Substitutions in a minibinder against the GTPase Der

The target is an EngA-type G domain of the GTPase Der from Escherichia coli O9:H4.

Target sequence: PVVALVGRPNVGKSTLFNRLTRTRDALVADFPGLTRDRKYGRAEIEGREFICIDTGGIDGTEDGVETRMAEQSLLAIEEADVVLFMVDARAGLMPADEAIAKHLRSREKPTFLVANKTDGLDPDQAVVDFYSLGLGEIYPIAASHGRGVLSLLEHVLLPWMEDL

Starting binder, the first template: HESPAERKRRRRADWDEFAEELRRDLVGLRAEYAALKAKKRKSAAEEERIRALEFEIALYEILLKQ

Co-folded model of the target and the binder:
């Protein structure tokens, strides 16, 4: 299955992507063409492989980066079998989060809402506002430290893949 | 049991309602963006807000082209 990491800029998509695909970065590096497009990586949990898409692979200060990120996020949603929709618990709920959530619901795209950057926060309190996105249960992680990532894979993503 | 044709009609109606919400929100986003861009001096927070607005506006515009 294809798993897309989606969210507004700087929520930590690339950090999670790199953790999920740690053994396959060399395969992505062999990909010809520009790194402005979506980034694909192979990932695995308990012997089950999946393809991971990261839409924030190029960081920069160039004009138009935010527009390209928006375009790539929407394309990744269309391509994916399931979306890990990342929000930033430290920054809080933003209008772009609401727009993406509405789009995901309108497409009836399978989605797991992941609240990143919860290190140092009470995870139950940090995620309260995100329930308004209407995407159900919220899975707190701290991708930079790895906290919650294995639990997300083993208890959320893997069971979803096995029910396919 | 919803038929395939009934599901298609419901999804189109849901999308139309969603699109109208996006259009309303976009008016406010564009107004805020224009106001911030017009300022001669901007704080770091205002510069960050401008970048966030560029992403948000682009996202809304792409969704509305569907």
């Amino acid at each position: 299955p294809v798993v897309a990491l989606v969210g507004r800029p700087n929520v930590g998509k690339s950090t999670l992507f790199n953790r999920l695909t740690r053994t396959r970065d060399a395969l992505v590096a062999d990909f010809p063409g520009l790194t402005r497009d979506r980034k694909y990586g192979r990932a695995e949990i308990e012997g089950r492989e999946f393809i991971c898409i990261d839409t924030g692979g190029i960081d920069g200060t160039e004009d138009g980066v935010e527009t390209r990120m928006a375009e790539q996020s929407l394309l990744a949603i269309e391509e994916a079998d399931v979306v890990l929709f990342m929000v930033d618990a430290r920054a809080g709920l933003m209008p772009a989060d609401e727009a993406i959530a509405k789009h995901l619901r309108s497409r009836e795209k399978p989605t797991f809402l992941v609240a990143n950057k919860t290190d140092g926060l009470d995870p139950d309190q940090a995620v309260v506002d995100f329930y308004s996105l209407g995407l159900g249960e919220i899975y707190p992680i701290a991708a930079s430290h790895g906290r919650g990532v294995l639990s997300l894979l083993e208890h959320v993503l893997l069971p979803w893949m096995e029910d396919l | 049991h919803e038929s395939p044709a009934e599901r298609k009609r419901r999804r189109r109606a849901d999308w139309d309602e969603f699109a109208e919400e996006l259009r309303r929100d976009l008016v406010g986003l564009r107004a805020e963006y224009a106001a911030l861009k017009a300022k001669k001096r901007k704080s770091a927070a205002e510069e960050e807000r401008i970048r966030a607005l560029e992403f948000e506006i682009a996202l809304y515009e792409i969704l509305l082209k569907q």

Every structure here, and every gain, loss or tie, is a computational estimate rather than a measurement.

Which way does R10L/R11Y shift affinity for the target? Neither way: predicted affinity holds about level, and the template stays. Two arginines in the binder's first helix give way to uncharged, greasier side chains, but neither design docks reliably enough for contacts to explain the tie.

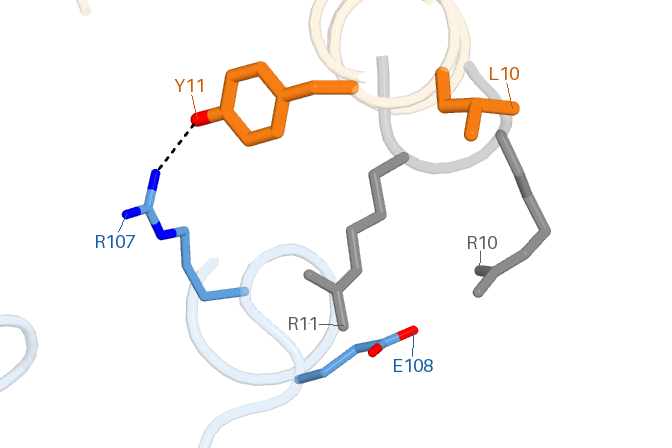
R10L/R11Y with target Arg107 and Glu108; old side chains are gray, new ones orange and target residues blue. Each close-up shows one of several predicted models, with close polar atoms joined by dashes; the text counts only contacts that most of the models share.

Does F55V make the binder stick better? No, predicted binding weakens, so the binder keeps Phe55 in its second helix. Both placements are uncertain, though valine's smaller surface and poorer fit to a helix could each play a part.

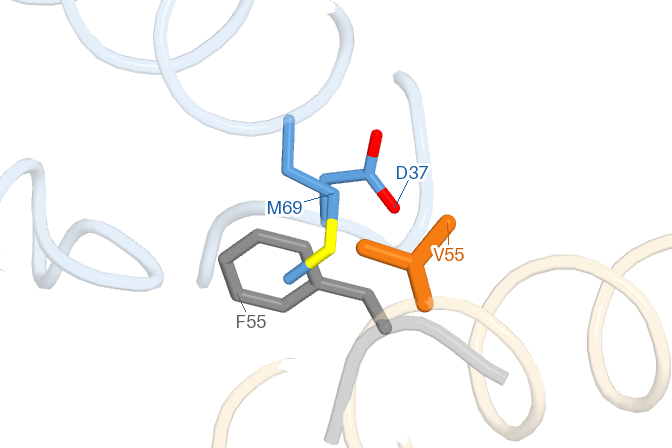
F55V with target Asp37 and Met69, the old binder overlaid on the new pose.

Would passing over A58E/L63Q mean missing a better binder? No, binding is expected to decline, and the template stands. Both substitutions make the second helix more polar. That may remove useful hydrophobic surface, but there is no dependable pose to check.

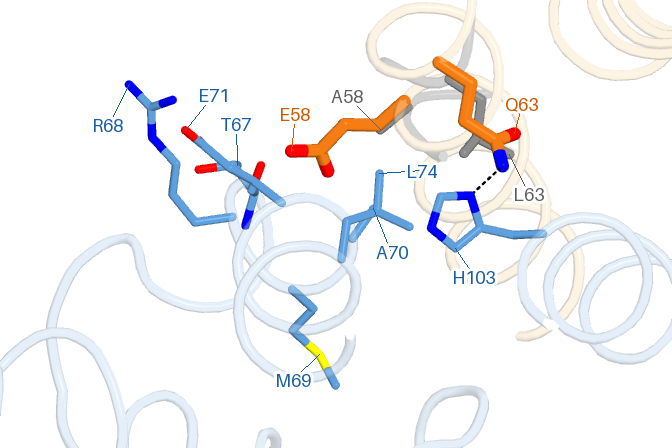
A58E/L63Q with target residues including Thr67, Ala70, Glu71, Leu74 and His103.

In which direction does R10H move affinity? Predicted affinity hardly moves, and the binder keeps Arg10. The docking remains unresolved, but another tie without this first-helix arginine suggests that its charge matters little.

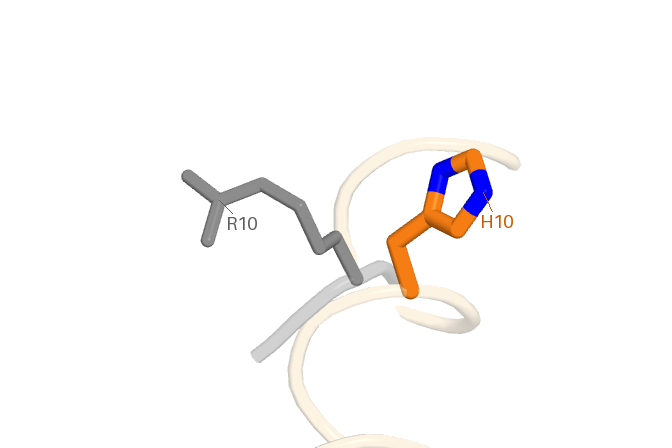
R10H, the old binder overlaid on the new pose, with no target residue near enough to draw.

Does E54G tighten the binder's hold? Yes, predicted binding improves, and this candidate becomes the template. The binder now takes a definite position, with Gly54 of its second helix just grazing target Glu66. A glutamate there would bring two negative charges together, so removing it plausibly relieves repulsion, crowding or both.

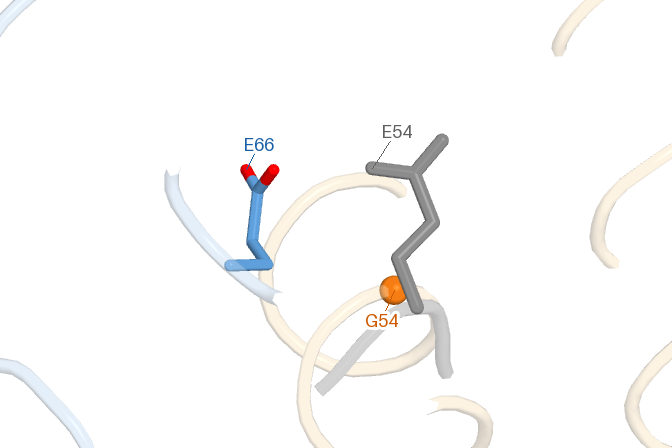
E54G with target Glu66.

Would we lose a better binder by skipping D14E/F18W/F55H? No, predicted binding falls sharply, and the template stays. In its first helix, Asp14 brushes target Lys102 and Phe18 rests against target Ala99 and Lys102. Its Phe55 nestles among target Arg8, Pro9, Glu66, Met69 and Ala70. The candidate has no reliable pose. Polar histidine may suit that pocket poorly, but the three effects cannot be separated.

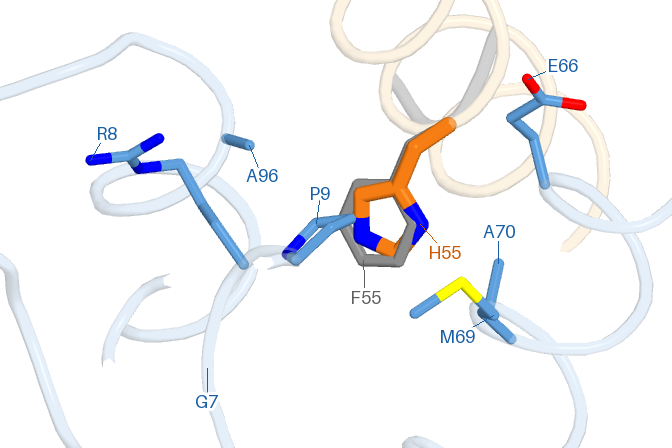
F55H with target residues including Arg8, Pro9, Met69 and Ala70.

Where does A58G/I62L take affinity? Upward, by prediction, and both substitutions join the template. In the second helix, Ala58 lay against target Thr67, whereas Gly58 only skims Thr67 and Ala70. Binder Leu62 meets target Ala70, Glu71 and Leu74, just as isoleucine did. Elsewhere, binder Trp15 gains contact with target Lys102, and binder Lys37 forms a salt bridge to target Asp63. Together, the pair may let the helices seat more comfortably.

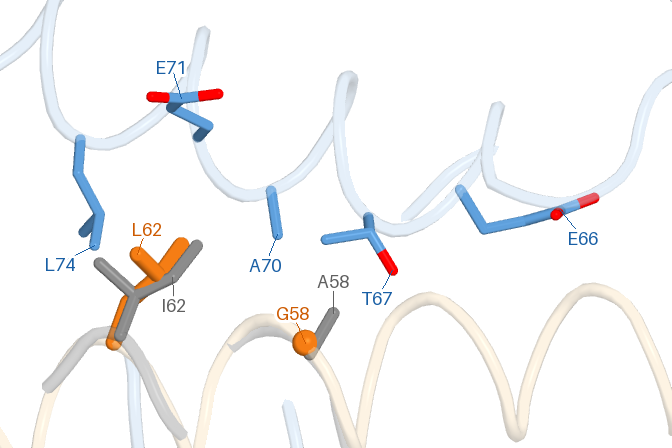
A58G/I62L with target Glu66, Thr67, Ala70, Glu71 and Leu74.

Does R7H/E56Q/L64V help the binder stick? Yes, the predicted gain is large, and all three are carried forward. The contacts do little to explain it. In the first helix, Arg7's salt bridge to target Glu108 becomes a faint touch from His7. In the second, Glu56 grazed target Pro95 and Ala96, while Gln56 grazes only Pro95, and neither Leu64 nor Val64 has a steady partner. Removing a charge beside that nonpolar patch might help, but no substitution is tested alone.

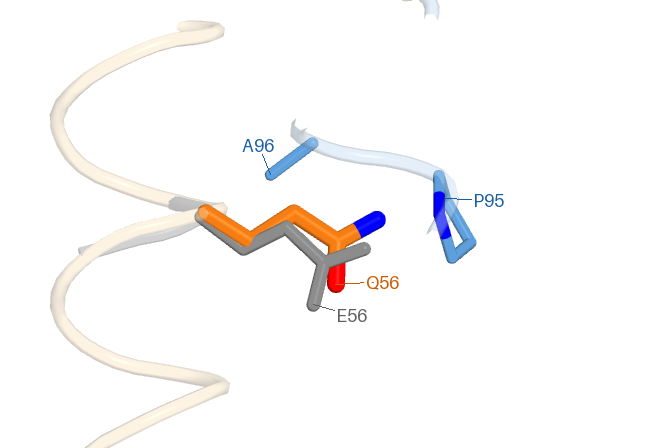
E56Q with target Pro95 and Ala96.

Would leaving out G54E/L62K cost us a better binder? No, modelled binding is far weaker, and the template is unchanged. Its Gly54 lies close to target Glu66 and Thr67, and its Leu62 covers target Ala70, Glu71 and Leu74. The candidate puts long, charged side chains at both sites and no longer docks convincingly. Glutamate at binder position 54 has already ranked below glycine, so the lysine's share is unclear.

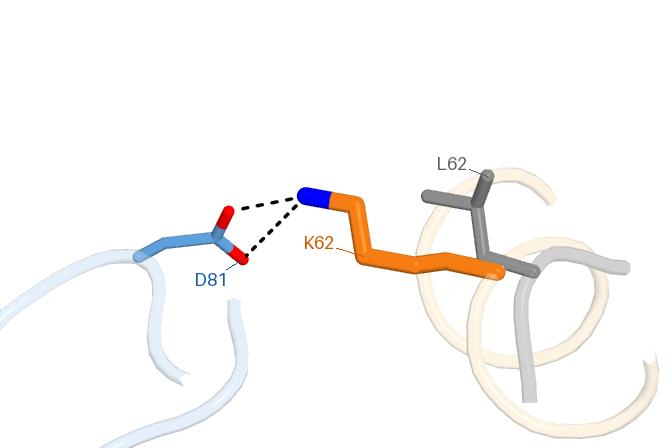
L62K with target Asp81, the old binder overlaid on the new pose.

Which way does L26I/K42P/G54A push affinity? The estimate stays about the same, as does the template. Binder positions 26, in the first helix, and 42, in the loop, make no lasting target contact before or after. Binder Ala54 presses against target Glu66, which glycine only brushed, so there seems to be room for a methyl group.

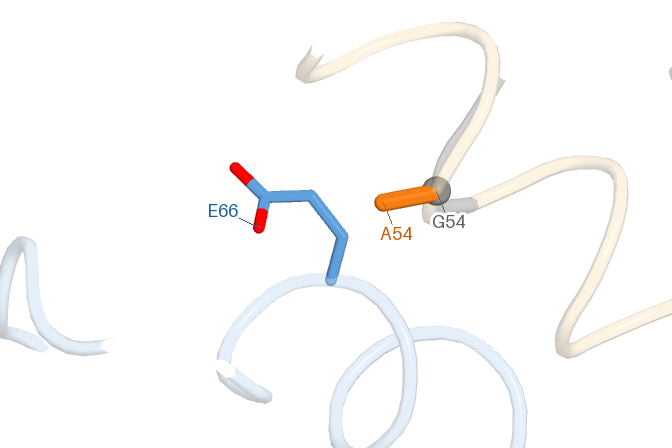
G54A with target Glu66.

Does P4R/G54A/F55W strengthen binding? No, predicted binding worsens, and none is kept. Binder position 4, early in the first helix, stays clear of the target, and Ala54 again meets target Glu66. Binder Trp55 retains phenylalanine's target partners, Arg8, Pro9, Met69, Ala70, Ala96 and Ile100, and adds Glu66. Binder Glu48 gains a hydrogen bond to target Asn10, but binder Leu59 and Leu62 lose target Ala96 and Ala70, respectively. Perhaps the added bulk props the second helix away.

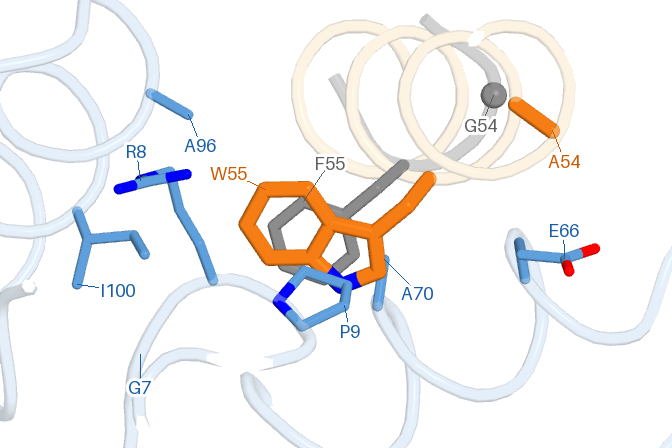
G54A/F55W with target residues including Pro9, Glu66, Ala70 and Ala96.

Would dropping F18D/F55Y mean overlooking a better binder? No, computed binding declines, so both phenylalanines stay. Binder Asp18 keeps target Lys102 but loses Ala99, binder Tyr55 loses target Ile100, and binder Trp15 parts from target His103. New polar links join binder His7, Glu21 and Gln66 to target Glu108, Lys102 and His103, respectively, yet apparently cannot make up for the lost packing.

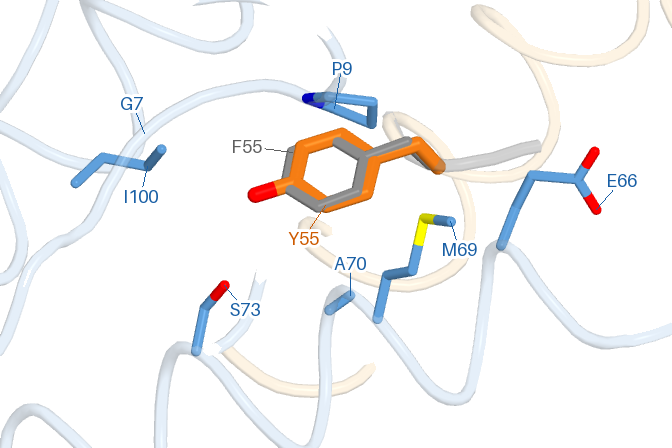
F55Y with target residues including Pro9, Met69, Ser73 and Ile100.

How does D14N shift affinity? Predicted affinity is essentially unchanged, and the binder keeps Asp14. Asparagine gives up a glancing contact with target Lys102, while binder Arg11 gains a hydrogen bond to the backbone of target Arg105. The aspartate's charge appears dispensable.

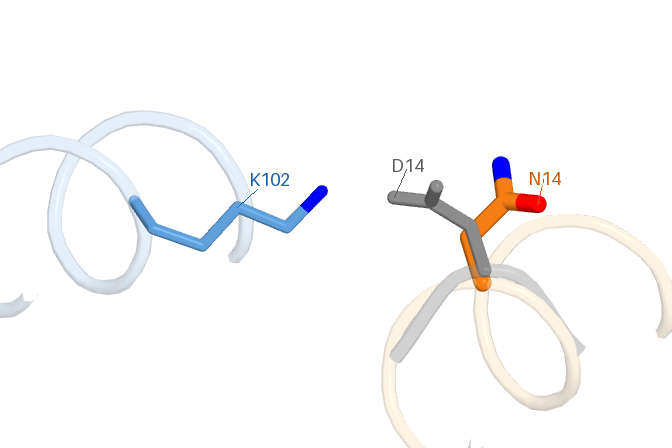
D14N with target Lys102.

Does F18W/F55W/L59W give a firmer grip? No, predicted binding drops steeply, and the template stands. Its Phe18 lies on target Ala99 and Lys102, its Phe55 fills the pocket by target Pro9 and Met69, and its Leu59, one turn along, meets target Leu74, Ala96 and Ile100. With three tryptophans, no trustworthy pose remains. Overcrowding is plausible, though no single site can be blamed.

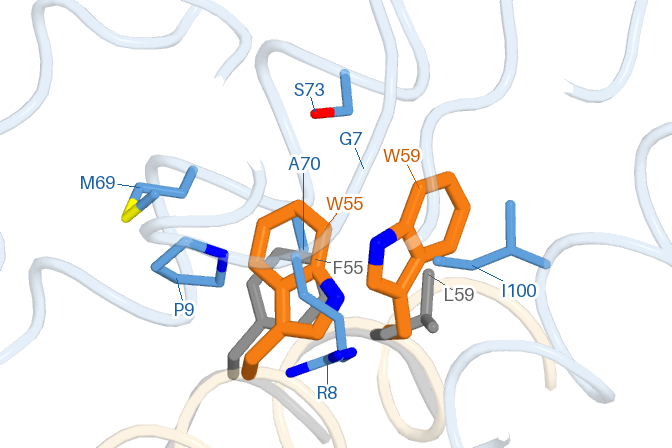
F55W/L59W with target residues including Pro9, Met69, Ala70 and Ile100.

Would setting aside R11L/R51H forfeit a better binder? No, binding is predicted to weaken, and both arginines stay. Binder Leu11 cannot make arginine's hydrogen bond to the backbone of target Ser106. In the second helix, Arg51 leaned on target Glu66, while His51 also hydrogen-bonds to it and reaches target Pro9 and Met69. Binder Gln66 gains a hydrogen bond to target His103 too. The lost backbone bond or positive charge may outweigh these additions, although the earlier, poorly docked template gave up Arg11 without apparent cost.

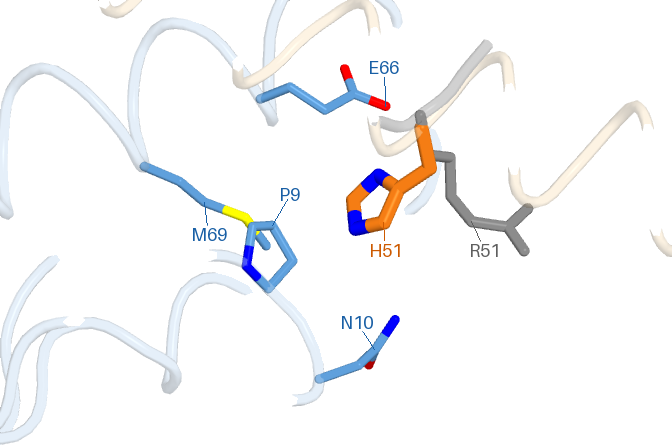
R51H with target Pro9, Asn10, Glu66 and Met69.

In which direction does F18Y/Q56L send affinity? Neither, as modelled, so the template remains. Binder Tyr18 keeps target Lys102 but loses Ala99, and binder Trp15 loses target His103. Meanwhile, binder Leu56 settles onto target Pro95 and Ala96, where glutamine only grazed the proline. Binder Leu59 also reaches target Ala99, and binder Glu48 hydrogen-bonds to target Asn10. The gains and losses may cancel.

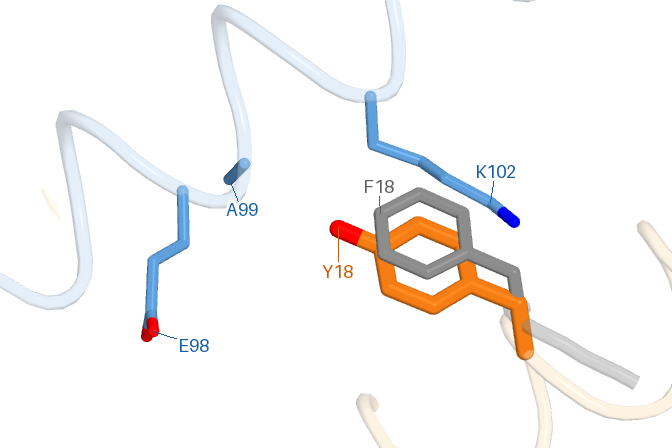
F18Y with target Glu98, Ala99 and Lys102.

Would omitting G58F/L59M/Q66Y mean missing a better binder? No, expected binding is much poorer, and none is adopted. The template's Gly58 skims target Thr67 and Ala70, its Leu59 sits against target Leu74, Ala96 and Ile100, and its terminal Gln66 brushes target Leu74 and His103. The candidate cannot be placed with confidence. A ring in place of glycine could collide with the target helix, though the other substitutions may contribute.

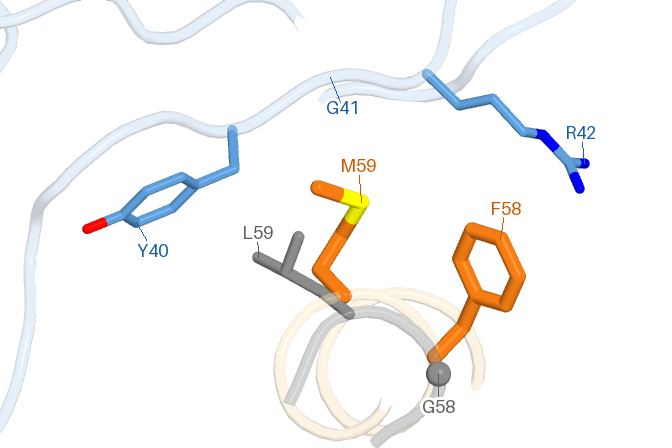
G58F/L59M with target Tyr40, Gly41 and Arg42, the old binder overlaid on the new pose.

The best design overall carries R7H/E54G/E56Q/A58G/I62L/L64V. It has a confidently modelled interface and ranks far above the start.

Its sequence: HESPAEHKRRRRADWDEFAEELRRDLVGLRAEYAALKAKKRKSAAEEERIRALGFQIGLYELLVKQ

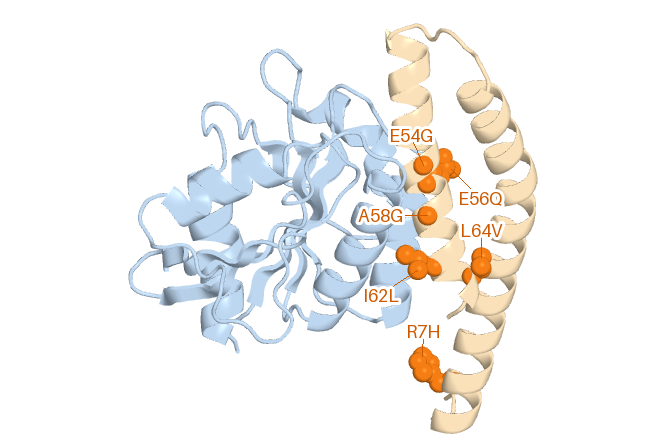
The whole final complex, with the target pale blue, the binder pale orange and side chains that differ from the start as orange spheres.

Against this target, the predictions favor a closely fitted hydrophobic face on the binder's second helix. Binder Phe55 fills the pocket formed by target Arg8, Pro9, Met69, Ala70, Ala96 and Ile100. Binder Leu59, Leu62 and Leu63 gather around target Leu74, and binder Tyr60 meets target Ala99. From the first helix, aromatic Trp15 and Phe18 cover the surface around target Lys102. At the edges, the favored design keeps long, basic side chains: binder Arg11, Lys37 and Arg51 reach the target's Ser106 backbone, Asp63 and Glu66, respectively.

The predictions also favor small residues facing target Glu66 and Thr67, with glycine or alanine at binder position 54 and glycine at 58 alongside Leu62. An uncharged residue appears to suit binder position 56. The clearest things to avoid in the binder are glutamate at 54 and valine at 55, each compared in isolation. Combined substitutions argue more tentatively against swapping Phe55 for other rings, adding bulk at 58 or 59, or putting charge at 18, 58 or 62.